Designing a minibinder against thiamine diphosphokinase

The target is thiamine diphosphokinase from Lachnospiraceae, shown as this sequence: MKTLIISGGYINQEFLEEFLSKNKFEYIIGVDKGIEICYEYEIMPSIIMGDFDSVRMDTLKYYENHSDIKIHRFKPEKDDTDTQMAILWAVQIESTEIAIIGATGSRIDHLLGNIQSLSIALEKNINCYIIDSNNKIMLIKDSLEIKKKEQYGTYLSLLALTNQVTGLTLTGFKYPLYEYNLTNQSGGFGVSNEIVEERAKIMFQSGILIMIQSKD

The starting binder is: GGRSVDEVPSSEIADVLRERVADELQKLPPELADLVKFLLILFSGEYEQYSVAEMKEIVREKMAKEGSEEAAELAEYLEDAIDEAAEEVAAR

Here is the predicted structure of the unmutated complex.
Amino acid sequence: MKTLIISGGYINQEFLEEFLSKNKFEYIIGVDKGIEICYEYEIMPSIIMGDFDSVRMDTLKYYENHSDIKIHRFKPEKDDTDTQMAILWAVQIESTEIAIIGATGSRIDHLLGNIQSLSIALEKNINCYIIDSNNKIMLIKDSLEIKKKEQYGTYLSLLALTNQVTGLTLTGFKYPLYEYNLTNQSGGFGVSNEIVEERAKIMFQSGILIMIQSKD
Amino acid sequence: GGRSVDEVPSSEIADVLRERVADELQKLPPELADLVKFLLILFSGEYEQYSVAEMKEIVREKMAKEGSEEAAELAEYLEDAIDEAAEEVAAR
């Protein structure tokens, strides 16, 4: 089951329309202000959740009049984000893929928290990513291969989420690496690499990487 | 005016339960804390209501899947907290 989480941050209209035209999701979660995005673009979520303090009454009444939409009103704990709660739900309904939009384009502390919350899905081996018009962000804990023809954008950056990522080997990239031990103290290392062969491989022994595919 | 526990919506119980378990959540391993947070979200549904018995059964089933002694102890703690939360809401 492919799940879409719509969070309350900025979403570029052209990106949204193209993304939805190319991707089909069986389950849609609207979170807080992301519920207004659902309303604006005539998206029918499967569930809406949050405290709804920033959602207009007309929007809430519209969705309350639809008997097949779940409504879960609650006040998040101080240290929890709306995106985190949506990920918790998506994992428990056994999603096989989780796409998150509206999780960028706002305060950077929210973005960093959202990136960390991807760990919830990672620990269950669920493909989970944040995506916008310029970025696709995911966590990886296992080696993977990317076909160049399926890349999100021109650039691929790797940062250590954990203190250390051991044995990092990159093949098929413009800037290859061979059994390198990456730490989270080198903020610029591994940024803006490029896939140059038909297939690129990211291999490592331990740790968790933040992988950001990006484009201008 | 008082209500019986049978008349209390699980969403009202979930609100009180969330406050009662807040300190315990901070002490839990991440996977157990995440599961408790999911359960609080599940019980907050406005149209999908659970009886106290159903809430406790769901807690037992989810914690049994974890299979650890810590999860079993947490299940007992949560079942007691649900009973206490339900009694508190019913007394309002």
């Amino acid at each position: 089951m492919k799940t879409l989480i719509i969070s309350g941050g900025y979403i570029n209209q052209e990106f949204l329309e193209e993304f939805l035209s190319k991707n089909k999701f069986e389950y849609i979660i609207g979170v807080d202000k992301g519920i207004e995005i659902c309303y604006e673009y005539e998206i029918m979520p499967s569930i809406i959740m949050g405290d709804f303090d920033s959602v207009r009454m007309d929007t809430l009444k519209y969705y309350e009049n639809h008997s097949d939409i779940k409504i879960h009103r609650f006040k998040p704990e101080k240290d929890d984000t709306d995106t985190q709660m949506a990920i918790l739900w998506a994992v428990q309904i056994e999603s096989t893929e989780i796409a998150i939009i509206g999780a960028t384009g706002s305060r950077i502390d929210h973005l960093l928290g959202n990136i960390q919350s991807l760990s919830i899905a990672l620990e269950k081996n669920i493909n989970c990513y944040i995506i916008d018009s310029n970025n696709k962000i995911m966590l990886i804990k296992d080696s993977l291969e990317i076909k160049k023809k399926e890349q999100y954008g021109t650039y691929l950056s790797l940062l250590a989420l954990t203190n250390q990522v051991t044995g990092l080997t990159l093949t098929g990239f413009k800037y290859p690496l061979y059994e390198y031990n990456l730490t989270n103290q080198s903020g610029g290392f591994g940024v803006s690499n490029e896939i140059v062969e038909e297939r690129a491989k990211i291999m490592f022994q331990s740790g968790i990487l933040i992988m950001i595919q990006s484009k201008d | 005016g008082g209500r019986s526990v049978d008349e209390v919506p699980s969403s009202e119980i979930a609100d009180v339960l969330r406050e009662r378990v807040a300190d315990e959540l901070q002490k839990l391993p991440p996977e157990l804390a995440d599961l408790v947070k999911f359960l609080l979200i599940l019980f907050s549904g406005e149209y999908e209501q659970y009886s106290v018995a159903e809430m406790k059964e769901i807690v037992r089933e989810k914690m049994a899947k974890e299979g650890s002694e810590e999860a079993a102890e947490l299940a007992e703690y949560l079942e007691d907290a649900i009973d206490e939360a339900a009694e508190e809401v019913a007394a309002r």

All structures and binding changes here are computed predictions, and none is confirmed by measurement.

The first step makes two replacements in the starting binder, our baseline: F38H and G45V. F38, on the second helix, rests against target W89 and Q92, while G45, in the following loop, hydrogen-bonds through its backbone to target H72. True or false: would this favor binding? False; it is predicted to disfavor binding strongly, and no reliable complex emerges. Histidine may be too polar for this patch, or valine too bulky for the loop.

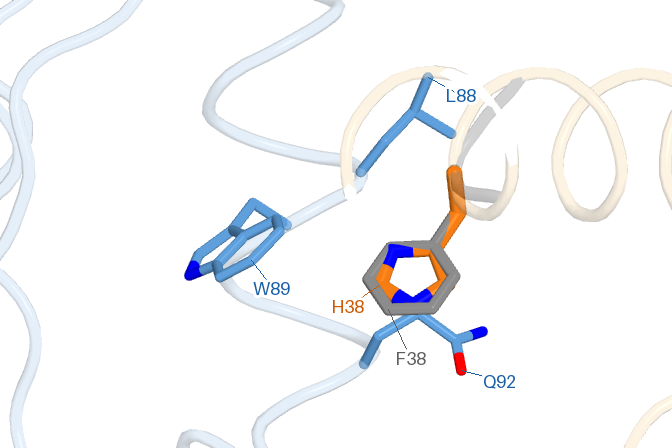
F38H is overlaid on the earlier pose near target L88, W89 and Q92, with the old side chain gray, the new one orange and the target's residues blue. Dashes in these pictures mark polar contacts in a single prediction; the text follows the consensus of the predictions, so the two can differ.

Next come F38W and S44T, where S44 ends the second helix and touches target F74. How would you rate the pair? Neutral for predicted binding, most likely, so the baseline stays. Tryptophan keeps the contacts with target W89 and Q92, suggesting that another large, hydrophobic ring fits. T44 adds a hydrogen bond to target H72, but binder K62 loses one to target Q92.

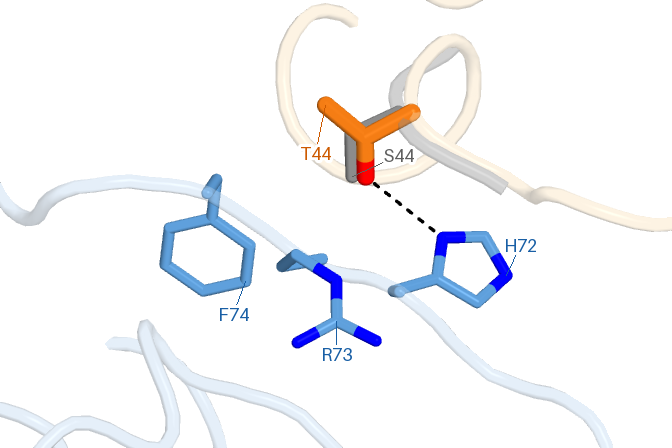
S44T is shown with target H72, R73 and F74.

F38L and S44A change the same positions. Is it correct that this variant outperforms the baseline? Incorrect; it is predicted to underperform. Both residues keep their partners, but binder Y47 shifts from target I71 to S67, and K62 again loses its hydrogen bond. Leucine may cover the target's tryptophan less well than a ring does.

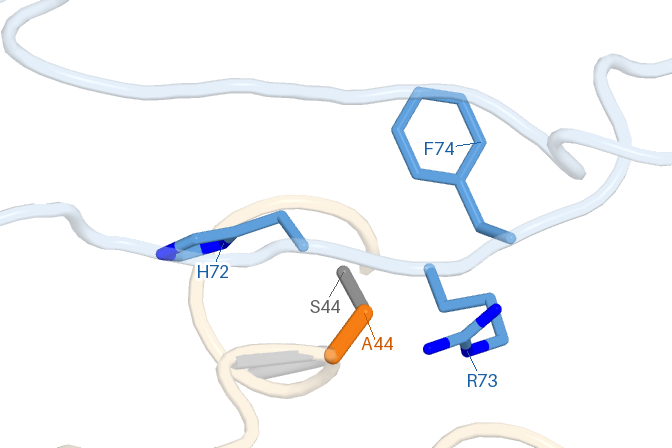
S44A is shown with target H72, R73 and F74.

Now consider D34F, L35E and E48K. On the second helix, D34 touches target L88 and L35 grazes target Q92; in the loop, E48 forms a salt bridge with target K70. Would these favor binding? No; the prediction is far worse, with no dependable placement of the binder. Putting lysine opposite lysine is a plausible cause, though the helix replacements could also contribute.

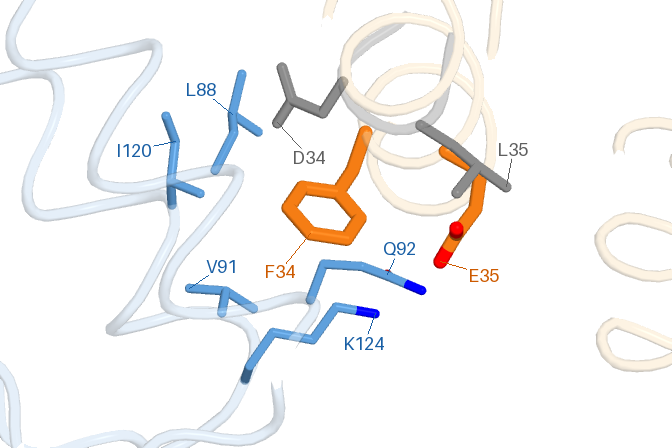
D34F and L35E are shown with target L88, V91, Q92, I120 and K124.

The next step pairs K37A with F38M. Beside F38, K37 leans on target L88 and forms a salt bridge with target D80. How do these rate? Very harmful, most likely: the model finds no convincing complex. Losing a charge pair and an aromatic ring together may leave too little to seat the helix.

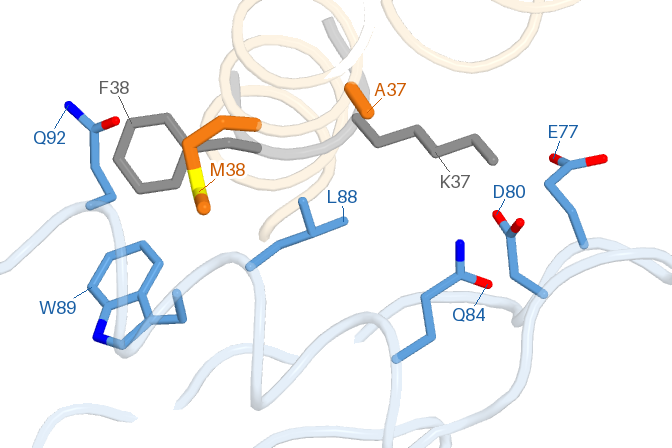
K37A and F38M are shown with target E77, D80, Q84, L88, W89 and Q92.

F38Q, E46R and E48Y alter both helix and loop. Like E48, E46 makes a salt bridge, in its case with target R73; it also pairs backbones with target I71 and lies near the like-charged target E64. Does this variant outperform the baseline? It is predicted to fall far short, without a settled pose. Arginine may repel target R73, while the K70 salt bridge and the ring at 38 are both forfeited.

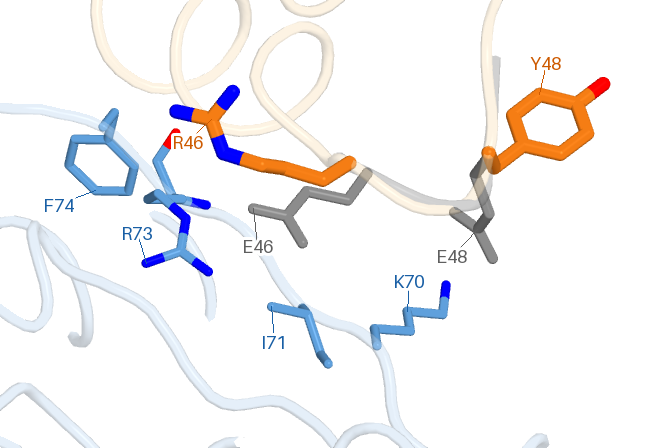
E46R and E48Y are overlaid on the earlier pose near target K70, I71, R73 and F74.

Take F38A, S44N and E46A, at positions touching target W89, F74 and R73, respectively. True or false: would they favor binding? False; they are expected to disfavor it sharply, and the binder's placement is uncertain. Alanine at 38 probably leaves a gap against target W89, although its effect cannot be separated from the others.

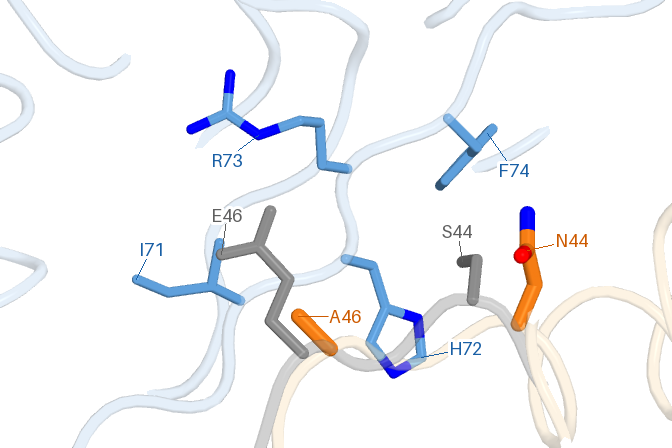
E46A and S44N are shown with target I71, H72, R73 and F74.

R18D and L25Q change the first helix, where R18 touches target F74 and L25 brushes target E77, and E46M changes the loop glutamate. What rating do they earn? Beneficial for predicted binding, most likely, and all three enter the baseline. D18 and Q25 make no lasting contact. M46 lies against target R73 and F74, and its backbone now pairs with R73. Binder Y47 gains a hydrogen bond to target E64 and binder E66 a salt bridge with target K124, while binder G45 loses its hydrogen bond and I41 and S44 ease away from target F74. The gain may come from this overall reseating.

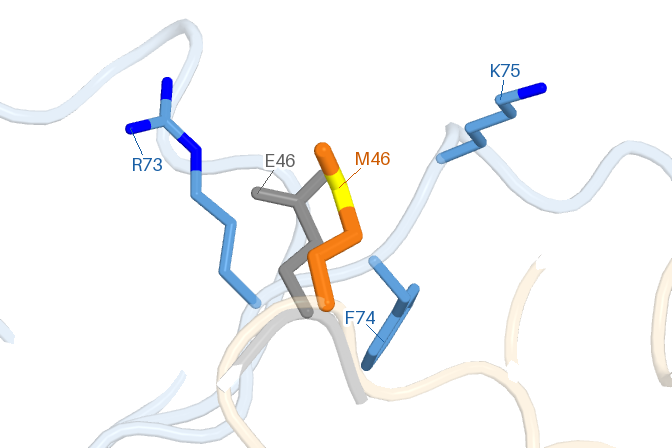
E46M is shown with target R73, F74 and K75, with the old binder overlaid on the new pose.

From this baseline come D34A and G45K. D34 now touches target L88 and I120, and G45 only skims target H72 and R73. Is it correct that the variant does better? Incorrect; it is predicted to do much worse and has no trustworthy pose. Alanine offers less contact surface, and the loop may need glycine's small size or flexibility.

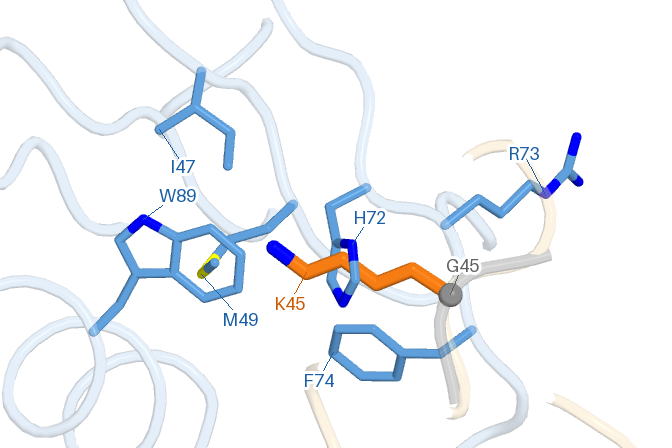
G45K is overlaid on the earlier pose near target I47, M49, H72, R73, F74 and W89.

D34Y changes that helix position again, alongside Y47D in the loop, where Y47 touches target I71 and R73 and hydrogen-bonds to target E64. Would this favor binding? Yes, binding is predicted to improve, and both replacements join the baseline. Y34 spans target L88, S119, I120 and E123, a mixed surface that plausibly suits a ring with a polar tip. D47 keeps touching target I71 and engages target R73 through both a salt bridge and a hydrogen bond to its backbone. Either replacement could supply the gain.

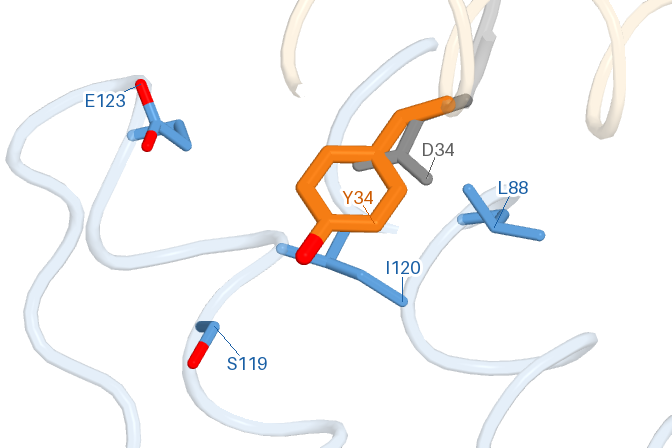
D34Y is shown with target L88, S119, I120 and E123.

Next are L42I, S44F and K62S. L42, on the second helix, rests on target W89; S44 lightly touches target H72, R73 and F74; and K62, on the third helix, hydrogen-bonds to target Q92. How would you rate them? Very harmful to modelled binding, most likely. I42 scarcely reaches target W89, F44 adds no firm contact, and S62 loses the hydrogen bond. Binder I41 gains contact with target L88 and W89, but F38 leaves L88, suggesting a less snug helix.

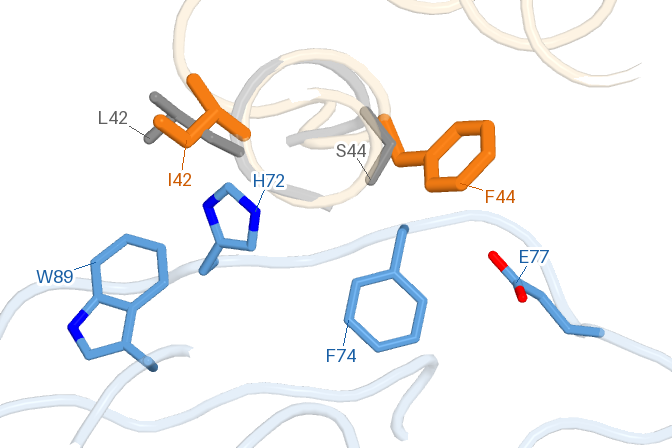
S44F and L42I are shown with target H72, F74, E77 and W89.

Consider E31Q, F38I and G45Q. E31, early in the second helix, forms a salt bridge with target K124 despite the nearby target E123. F38 covers target L88, W89 and Q92, and G45 skims target H72 and R73. Does this outperform the baseline? No; the computed outcome is far worse, with no well-defined complex. Losing the charge, the ring or the glycine could each be responsible.

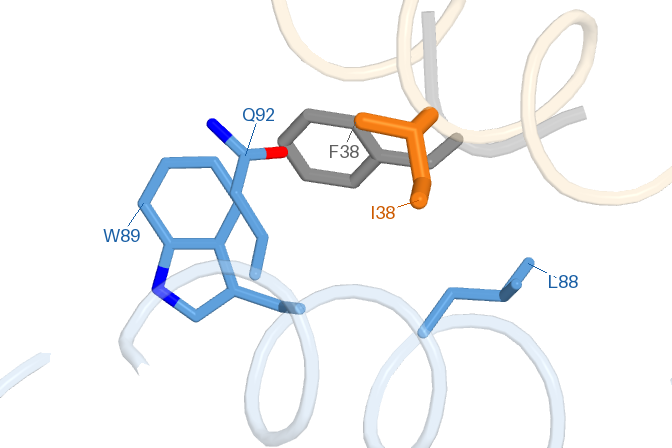
F38I is shown with target L88, W89 and Q92.

D18R and M46E restore starting residues, together with I41F. D18 has no stable partner, M46 lies along target R73, F74 and K75, and I41, on the second helix, touches target M85 and hydrogen-bonds through its backbone to target H72. True or false: would these favor binding? False; predicted binding is essentially unaffected, and the baseline stands. R18 forms a salt bridge with target E77, and F41 keeps the hydrogen bond while reaching target M49, H72, F74, M85 and W89. E46 retains the backbone pairing but leaves target F74 and K75. Gains and losses may cancel.

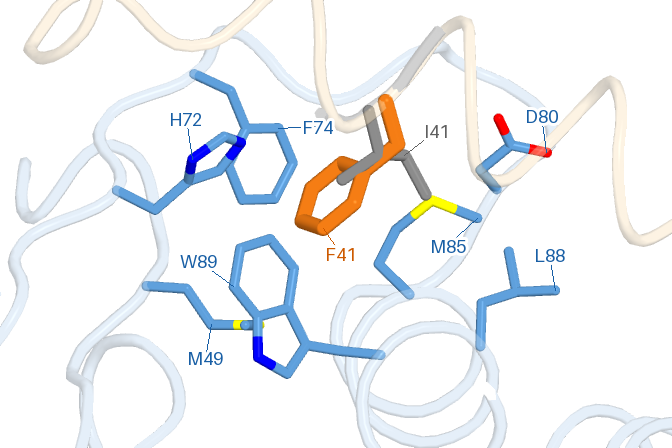
I41F is shown with target M49, H72, F74, D80, M85, L88 and W89.

M46E now comes with D15E, where D15, on the first helix, forms a salt bridge with target K75. How does this pair rate? Neutral, most likely, in the prediction, so neither is kept. E15 preserves the salt bridge, and E46 touches target R73 and F74 while keeping the backbone pairing with R73. That pairing may matter more than methionine itself.

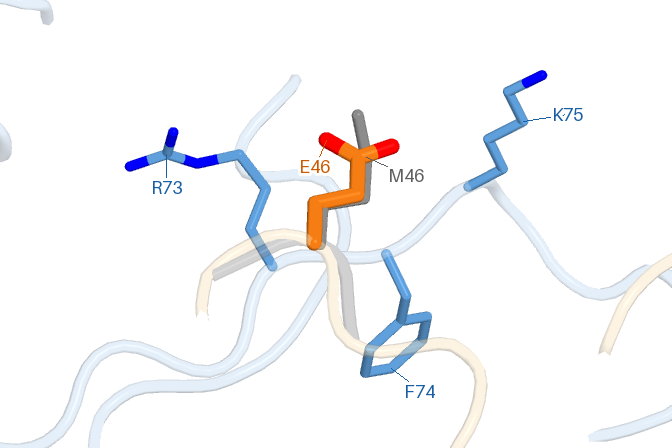
M46E is shown with target R73, F74 and K75.

Y34V, I41V and L42H all fall on the second helix, where the old residues meet the target's L88 and I120 patch, M85 and W89, respectively. Is it correct that this variant outperforms the baseline? Incorrect; it is predicted to underperform badly. V41 and H42 keep their partners, but V34 only grazes target L88 and I120 and misses S119 and E123. The lost coverage is a likely cause, perhaps compounded by polar histidine against target W89.

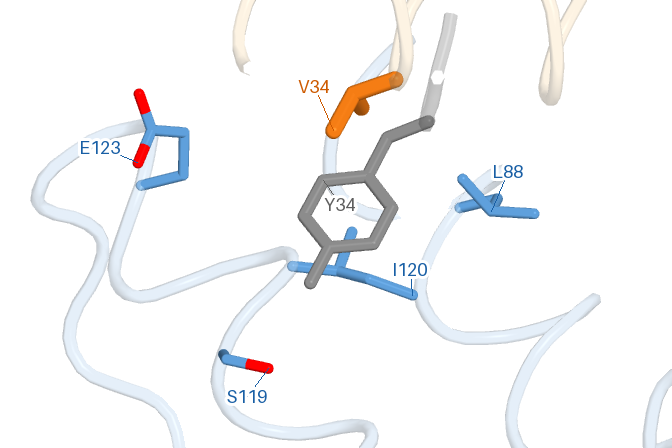
Y34V is shown with target L88, S119, I120 and E123.

Now take D15K, L42I and D47E, whose old residues engage target K75, W89 and R73, respectively. Would they favor binding? No; they are expected to weaken it greatly. K15 loses the salt bridge, and I42 again makes only faint contact with target W89. E47 keeps its salt bridge but not the hydrogen bond to the target's backbone. Binder Y34, M46 and K62 also lose contacts. Charge reversal and altered side-chain shapes may together loosen the fit.

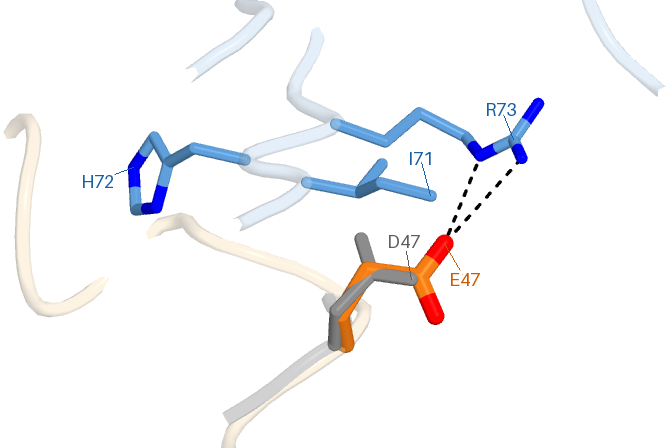
D47E is shown with target I71, H72 and R73.

The best design carries R18D, L25Q, D34Y, E46M and Y47D. It has a confidently modelled interface and is predicted to bind far better than the start: GGRSVDEVPSSEIADVLDERVADEQQKLPPELAYLVKFLLILFSGMDEQYSVAEMKEIVREKMAKEGSEEAAELAEYLEDAIDEAAEEVAAR

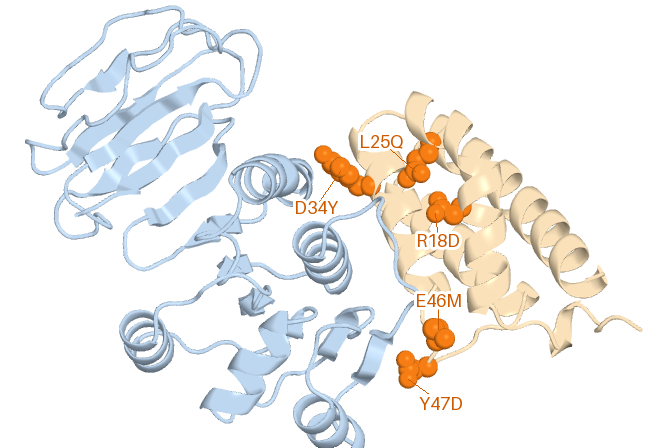
The final complex shows the target in pale blue and the binder in pale orange, with side chains that differ from the start as orange spheres.

Because replacements always come in groups, the preferences at single positions are inferences. The predictions favor a binder helix that covers target M85, L88, W89 and I120, with tyrosine at 34, phenylalanine or tryptophan at 38, isoleucine or phenylalanine at 41, and leucine at 42. They favor a small residue at 44 and a loop with glycine at 45, backbone pairing from methionine or glutamate at 46, and aspartate at 47 facing target R73.

Around the edges, the favored design sets acidic residues at 15 against target K75, at 48 against target K70, and at 31 and 66 against target K124. Binder K62 and K65 meet target Q92 and E94. The predictions argue against small, polar or nonaromatic residues at 38, isoleucine or histidine at 42, larger residues at 45, alanine or valine at 34, and positive charges at 15, 46 or 48, opposite the target's lysines and arginine.